Substitutions in an antibody Fv designed against virginiamycin B lyase

The target, virginiamycin B lyase from Clostridiaceae: MNIKISEYNLPIEKSGPYGITVGPDGAIWFTENAGNRIGRITTSGEFVEYPLPTKNAKPHAITSGKDGDLWFTEWGSNKIGRITPYGEITEYQIPTPVSEPHGLVLEPYGAIWFSEESDKIGQLVY

The starting Fv, with each chain numbered sequentially: VH: EVQLQQSGPELVKPGASVKISCKASGYSFTDSVMNWVKQSHGKNLEWIGLIVILYDIIRYNQKFKGKATLTVDKSSRTAYMELLSLTSEDSAVYYCARRPIYEVNSMVWGAGTTVTVSS VL: DIQMTQTTSSLSASLGDRVTISCRASQDINGTLHWYQQKPDGTVNLLIFYTYNLGSGVPSRFSGSGSGTDYSLTISNLEQEDIATYFCQQRWSDTRTFGGGTKLEIK

Predicted starting complex, target first:
């Protein structure tokens, strides 16, 4: 088996990309943990970057949701974020303070589940 | 550079309909998030809705469902808003406002279309 | 719907002044707050998006701040071209709503 690895430089240095997923638009969506942005790259290498409303949010994991949006964890601000494929962001407070959210996934029937280092598993229903 | 050309003023009778246009003059029409905004009495702004042209996504302010209909014609690079069953409350200036999908820090507004409903 | 309140409907200031315009939301909008400038000729510009980020081509004398329900637009070194009505808008809910506007006049 032969594999080929290609790499793409982010437009802004020190962005610190972290979580990554396939979006509902077929592009690749990723969090910029240090850069405080949600990034998008097409399979042809074209970048788009969206700043988060909350400073120092430290976005972590990202996944596609059931209704064509994407969902992500904000470790630093203790929020769950949502971004539309046209770049509009909404943020939701996690009830437990300083919960330290990390990973999240979409379940087959549409809820978003996420982990909290504070020894909880969160469920978001919408 | 994207420029938005809105159709001219409309004087209409109560109960009629009006369709106003917003023509884009750029290569980026399909990459547009096109918003419509009502301004009453030169002051109060109300968001009517948006259309995301590339994805055929339409969102309405619930207040304007049944009153406004948003459409596009990609071949003429024109967005439309139709207002139905006009009353004096619909007399206002209506703006289209566009940003590209890939950029949230830029918004271009049209010059506005004045609609006057008089009996 | 989320109500946006700009309690000051008009405000007078001198050239070079520092001016602050306030906007309050009826519930927490998590920093999803934008500012628009409408000039006397009707021209509308995006000034600030997501509370503190400058719109394209906006001079650095404009700044935004706030969190939760309370937000502010600040103009330092007021210039003649800043005569306008300033609107806040929330985009946290599906229905985007505007404040009532604050008209800025030079005295």
């Amino acid at each position: 088996m032969n594999i080929k690895i290609s790499e793409y430089n982010l437009p802004i240095e020190k962005s610190g990309p972290y979580g990554i997923t396939v979006g509902p638009d077929g592009a690749i969506w990723f969090t910029e943990n240090a850069g405080n942005r949600i990034g998008r790259i097409t399979t042809s290498g074209e970048f788009v970057e969206y700043p988060l409303p909350t400073k120092n949010a430290k976005p972590h994991a990202i996944t596609s949701g059931k209704d064509g949006d994407l969902w992500f964890t904000e470790w630093g601000s203790n929020k769950i974020g949502r971004i539309t494929p046209y770049g509009e962001i909404t943020e939701y407070q996690i009830p437990t303070p300083v919960s330290e959210p990390h990973g999240l996934v979409l379940e087959p029937y549409g809820a978003i589940w996420f982990s909290e280092e504070s020894d909880k598993i969160g469920q978001l229903v919408y | 550079e994207v420029q938005l050309q809105q159709s001219g003023p409309e004087l209409v009778k109560p109960g009629a309909s009006v369709k106003i246009s917003c023509k884009a003059s750029g290569y980026s029409f399909t990459d547009s998030v096109m918003n419509w905004v009502k301004q009453s009495h030169g002051k109060n702004l109300e968001w009517i809705g948006l259309i995301v042209i590339l994805y055929d996504i339409i969102r309405y302010n619930q207040k304007f469902k049944g009153k406004a209909t948003l459409t596009v014609d990609k071949s003429s690079r024109t967005a439309y808003m139709e207002l139905l069953s006009l009353t004096s409350e619909d007399s206002a200036v209506y703006y289209c406002a566009r940003r590209p999908i890939y950029e949230v820090n830029s918004m271009v507004w049209g010059a506005g279309t004045t609609v006057t409903v008089s009996s | 719907d989320i109500q946006m309140t700009q309690t000051t409907s008009s405000l007078s200031a001198s050239l070079g002044d520092r001016v602050t315009i306030s906007c309050r939301a009826s519930q927490d909008i998590n920093g999803t707050l934008h500012w628009y400038q409408q000039k006397p000729d009707g021209t509308v510009n995006l000034l600030i998006f997501y509370t503190y980020n400058l719109g394209s081509g906006v001079p650095s004398r404009f700044s935004g701040s706030g969190s939760g329900t309370d937000y502010s637009l600040t103009i330092s070194n007021l210039e003649q071209e800043d005569i306008a009505t300033y609107f806040c808008q929330q985009r946290w809910s599906d229905t985007r709503t505007f404040g009532g506007g604050t008209k800025l006049e030079i005295k």

All structures and outcomes below were computed predictions, and none was checked by experiment.

1. Light-chain N30Q was predicted to leave binding about as it was. In CDR-L1, asparagine had packed against target E91 and hydrogen-bonded to its backbone. The longer glutamine kept the packing but bonded to target K79 instead, apparently an even trade. The starting design remained the parent.

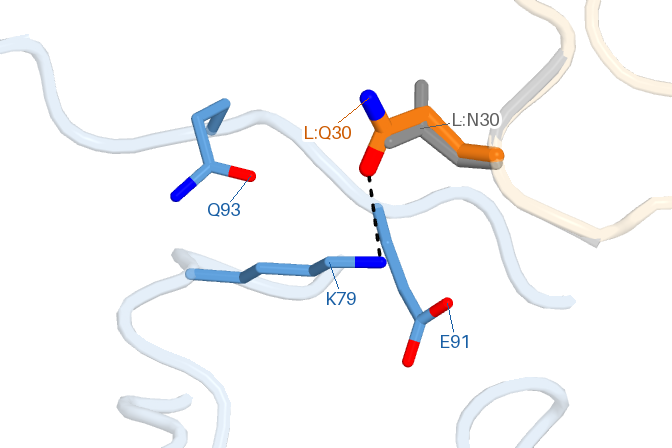
Light-chain N30Q beside target K79, E91 and Q93, with the old side chain gray, the new one orange and the target's residues blue. In every panel, a dashed line is a polar contact in that particular model; the text goes by what most predictions agree on, which may be fewer bonds.

2. With heavy-chain I57V + light-chain F49M, predicted binding fell sharply, and the parent was kept. The isoleucine had rested against target Y86, and the framework phenylalanine against target P51. The mutant could not be placed reliably on the target. Either a shorter aliphatic side chain or the loss of a ring against proline might have been responsible.

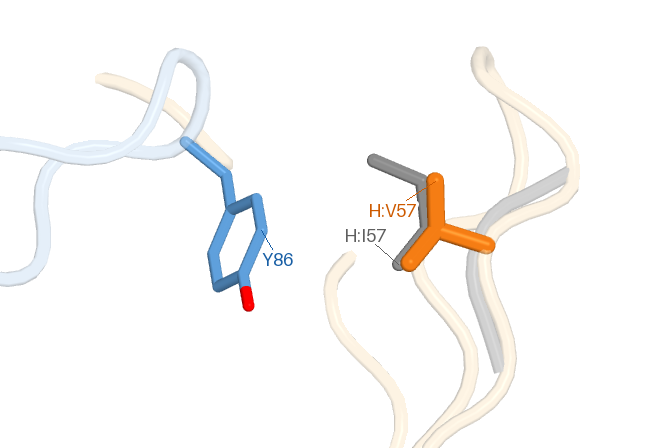
Heavy-chain I57V near target Y86, overlaid on the parent's pose.

3. Heavy-chain R59Y + light-chain N30F was modelled as a strongly affinity-reducing change and was dropped. The arginine had only grazed target Y86, while the asparagine had bonded to the backbone of target E91, as a phenylalanine side chain cannot. No dependable complex emerged, and the two effects could not be separated.

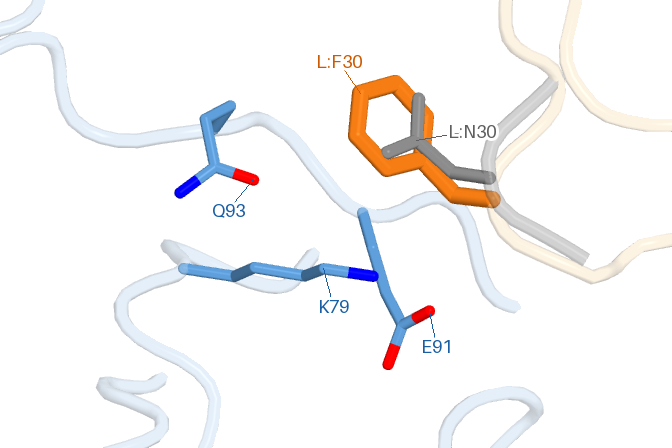
Light-chain N30F near target K79, E91 and Q93, overlaid on the parent's pose.

4. When heavy-chain V104L was applied, binding was expected to strengthen, and this mutant became the parent. Both side chains lay against target Y50 from CDR-H3, and light-chain Y50 gained contact with target P51. The longer leucine may have let this hydrophobic patch settle more closely.

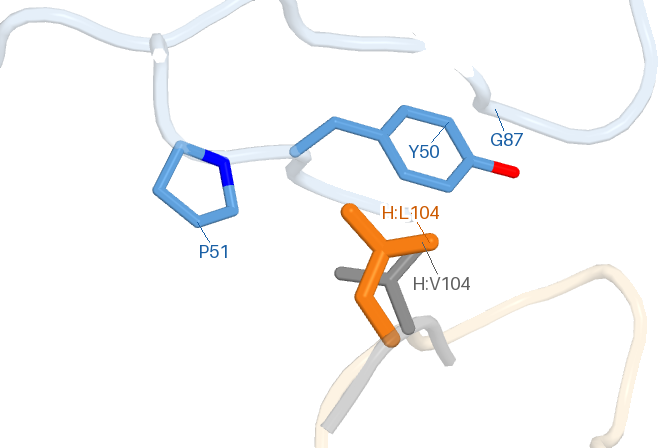
Heavy-chain V104L with target Y50, P51 and G87.

5. Carrying heavy-chain Y102M, the Fv was predicted to bind far worse than the parent, which was retained. The CDR-H3 tyrosine had covered target V48, and the mutant had no well-defined binding mode. A flexible methionine was probably a poor replacement for a broad, rigid ring.

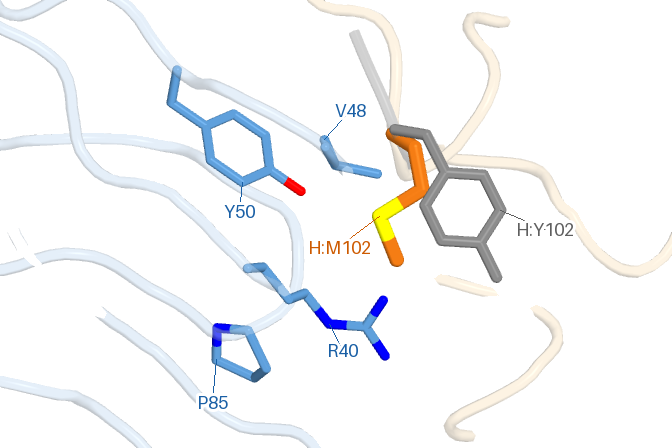
Heavy-chain Y102M with target R40, V48, Y50 and P85.

6. The computed outcome of light-chain Y50A was a large loss of binding, so it was set aside. This CDR-L2 tyrosine had lain against target P51 and P53 and hydrogen-bonded to the backbone of target I89. Alanine offered neither ring nor hydroxyl, which plausibly explained why the complex became uncertain.

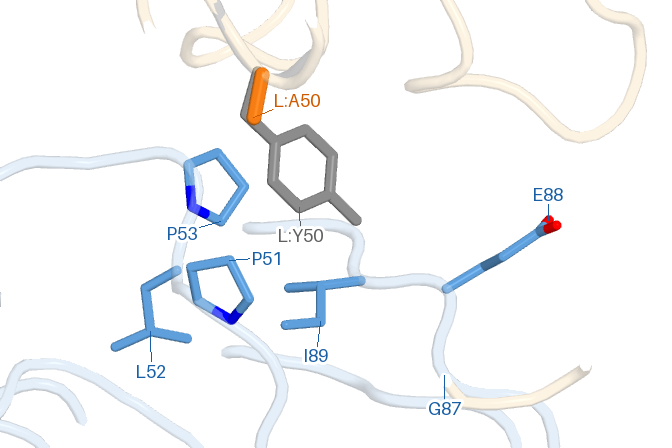
Light-chain Y50A near target P51, P53 and I89, overlaid on the parent's pose.

7. Heavy-chain I57V + E103V greatly weakened predicted binding and was not kept. The isoleucine had leaned on target Y86, whereas the glutamate had only brushed target Y50. The new contacts could not be assigned. Sharing I57V with mutant 2 cast suspicion on that substitution, but it was never tried alone.

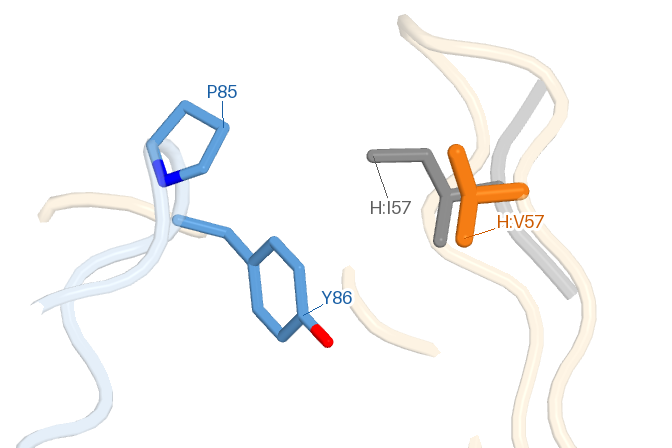
Heavy-chain I57V near target P85 and Y86, overlaid on the parent's pose.

8. With light-chain N30Q + R91L, predicted binding rose sharply, giving a new parent. Glutamine kept the hydrogen bond to target K79 that asparagine had by then adopted, and added packing against target E91. In CDR-L3, leucine gave up arginine's salt bridge to target E88 and scarcely reached target T90. Heavy-chain L104 also lost its packing with target Y50, as did light-chain Y50 with target P51. These contacts did not explain the gain. The earlier neutrality of N30Q hinted at R91L or the combination, without settling the matter.

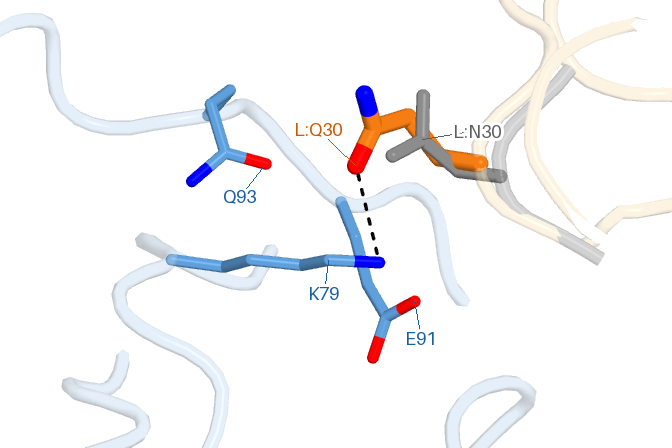
Light-chain N30Q with target K79, E91 and Q93.

9. Heavy-chain L50N + light-chain Y50F + light-chain R96Y was computed to reduce affinity greatly and was discarded. In the parent, the leucine had contacted target Y86, the tyrosine had bonded to the backbone of target I89, and the arginine had formed a salt bridge with target E88. The mutant gave no trustworthy geometry. Losing the nonpolar surface, the hydroxyl or the charge could each have mattered.

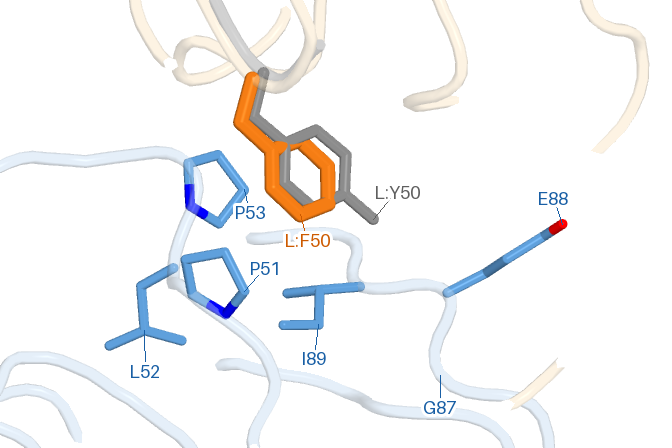
Light-chain Y50F near target P53, E88 and I89, overlaid on the parent's pose.

10. When light-chain Y50M was applied, binding was expected to weaken greatly, and the parent stood. The tyrosine had packed against target P53 and I89 and bonded to the latter's backbone, while methionine left the placement unresolved. Together with mutant 6, this suggested that hydrophobic bulk alone was insufficient here.

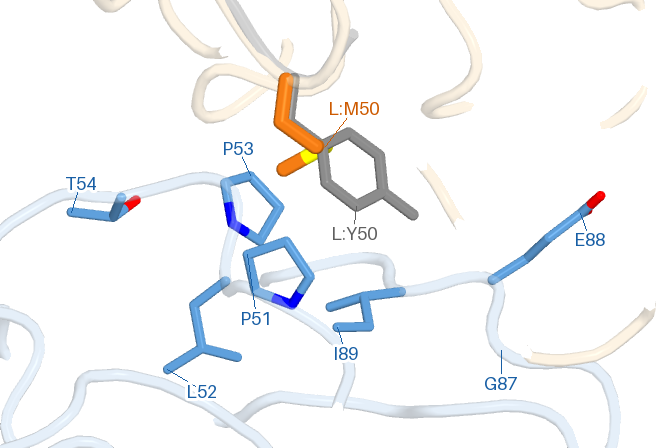
Light-chain Y50M near target P51, P53 and I89, overlaid on the parent's pose.

11. Carrying heavy-chain V33P, the Fv was modelled as binding far worse than the parent, so valine stayed. This CDR-H1 residue had belonged to the aliphatic cluster around target Y86. No reliable complex was obtained with proline, which restricts the backbone, lacks an amide hydrogen and may have distorted the cluster.

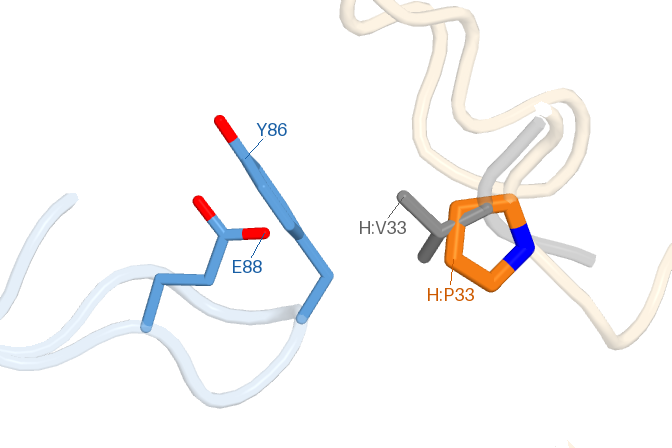
Heavy-chain V33P near target Y86 and E88, overlaid on the parent's pose.

12. The predicted outcome of light-chain Q30N + G55A + L91R was a large loss of binding, and the parent was kept. Asparagine retained the contacts with target K79 and E91 and added a bond to the E91 backbone. Arginine recovered its salt bridge to target E88, while position 55 had no steady contact before or after. Heavy-chain R99 and light-chain W92 gained packing against target E88 and T90, respectively. The richer contacts did not explain the loss, which was consistent with undoing mutant 8, although G55A might have contributed.

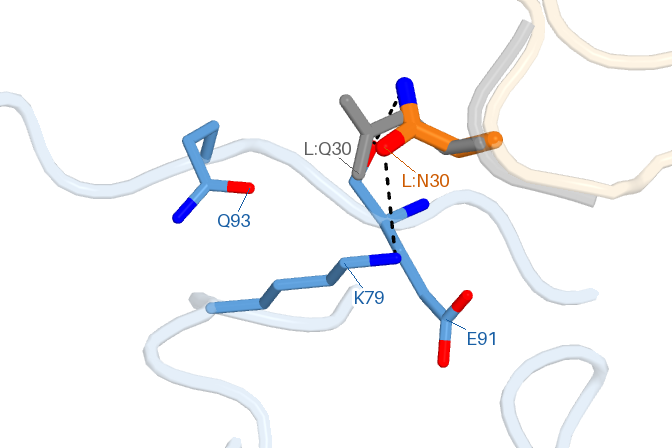
Light-chain Q30N with target K79, E91 and Q93.

13. Heavy-chain Y55H greatly weakened modelled binding and was not carried forward. The CDR-H2 tyrosine had rested on target loop residues D25 and P85. In the mutant the Fv shifted, leaving histidine in only glancing contact with target T43. The larger, less polar ring had probably helped fix the orientation.

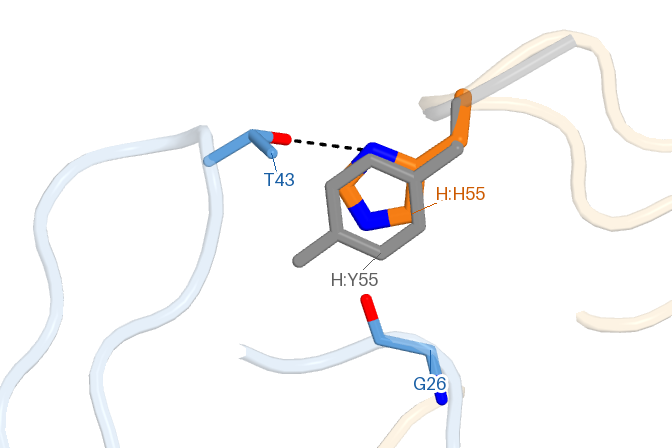
Heavy-chain Y55H near target G26 and T43, with the parent overlaid on the mutant's pose.

14. With light-chain N53H, predicted binding went up, and the mutant became the parent. The CDR-L2 asparagine had hardly reached target P51. Histidine packed against that proline and hydrogen-bonded to the backbone of target L52, so its polar ring appeared to suit both features of this loop.

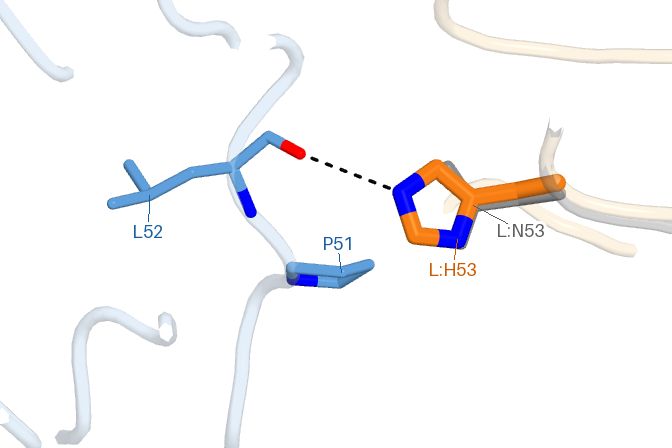
Light-chain N53H with target P51 and L52.

15. Heavy-chain L54K + Y102W + E103S was computed to be an affinity-enhancing change, and all three substitutions were kept. Tryptophan preserved the contact with target V48 and extended to target R40, whose flat, charged group can pair well with an indole. Position 54 still made no steady contact, and position 103 still only skimmed target Y50. Tryptophan offered the most visible explanation, but its share was not isolated from the accompanying changes in charge.

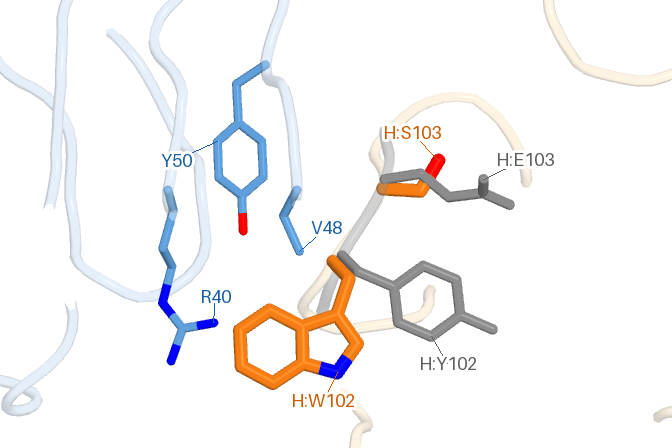
Heavy-chain Y102W + E103S with target R40, V48 and Y50.

16. When light-chain Q30R was applied, binding was expected to weaken greatly, so glutamine stayed. It had bonded to target K79 and lain against target E91, whereas the arginine mutant could not be positioned with confidence. Extra length and a positive charge beside the lysine were plausible causes.

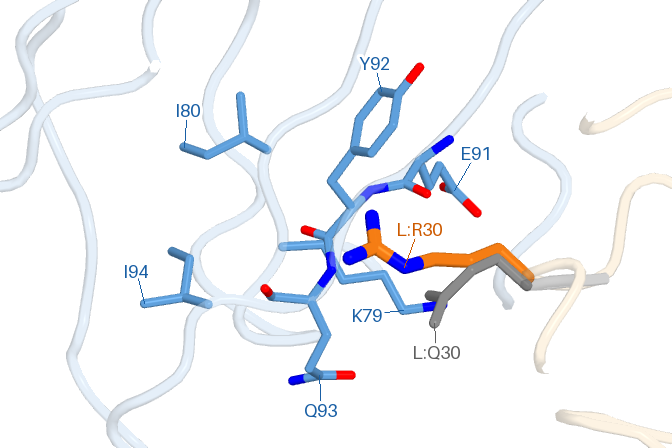
Light-chain Q30R near target K79, E91 and Q93, overlaid on the parent's pose.

17. Carrying heavy-chain R99D + light-chain Y50A + light-chain Y52I, the Fv was predicted to bind far worse than the parent, which was retained. The arginine had bonded to the backbone of target Y86 and formed a salt bridge with target E88, which aspartate would probably repel. Light-chain Y50 had engaged target P53 and I89, and light-chain Y52 had lain along target K55. No credible complex remained. Since Y50A alone had been damaging earlier, the cost of the other substitutions was unknown.

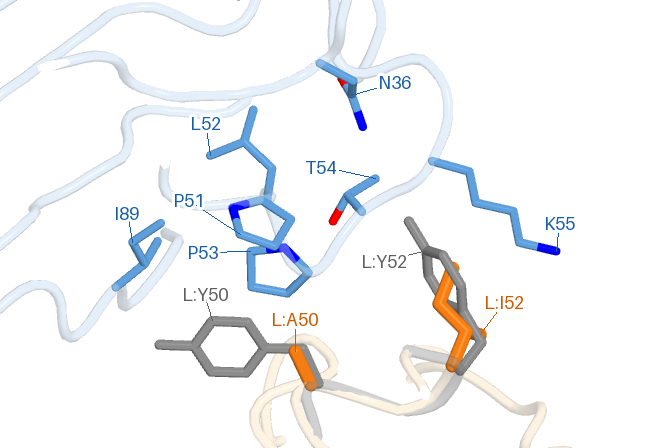
Light-chain Y50A + Y52I near target P53, K55 and I89, overlaid on the parent's pose.

The best design was mutant 15, which had a confidently modelled interface and was predicted to bind far better than the starting Fv. It carried heavy-chain L54K + Y102W + E103S + V104L and light-chain N30Q + N53H + R91L.

Its sequence: VH: EVQLQQSGPELVKPGASVKISCKASGYSFTDSVMNWVKQSHGKNLEWIGLIVIKYDIIRYNQKFKGKATLTVDKSSRTAYMELLSLTSEDSAVYYCARRPIWSLNSMVWGAGTTVTVSS VL: DIQMTQTTSSLSASLGDRVTISCRASQDIQGTLHWYQQKPDGTVNLLIFYTYHLGSGVPSRFSGSGSGTDYSLTISNLEQEDIATYFCQQLWSDTRTFGGGTKLEIK

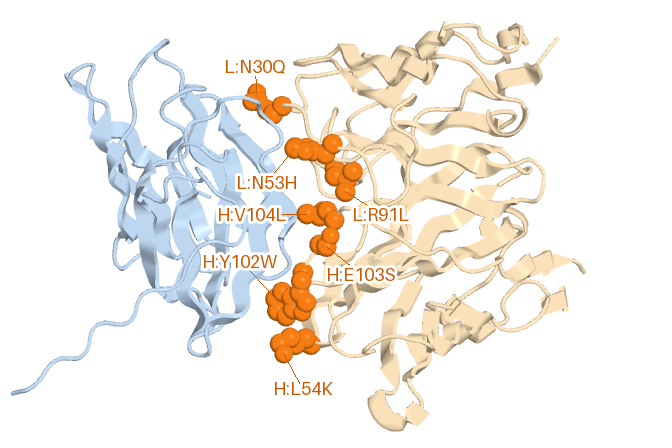
The whole final complex, with the target pale blue, the Fv pale orange and the side chains that differ from the start as orange spheres.

On the heavy chain, the predictions favored aliphatic residues at V33, L50, V52, I57 and I101, surrounding target Y86. They also favored tyrosine at 55 against target D25 and P85, a large aromatic at 102 over target R40 and V48, and leucine at 104 beside target Y50. Heavy-chain R99 and light-chain R96 supplied positive charge to target E88, while a further arginine at light-chain 91 appeared dispensable, the best design having leucine there.

On the light chain, the predictions favored rings along the target loop from P51 to K55, supplied by F49, Y50, Y52 and H53, with Y50 and H53 also bonding to the target backbone. Light-chain W92 covered the target strand from T90 to Y92, and a neutral amide suited light-chain 30, near target K79 and E91. The predictions argued against methionine at heavy-chain 102, alanine or methionine at light-chain 50, proline at heavy-chain 33, histidine at heavy-chain 55 and arginine at light-chain 30.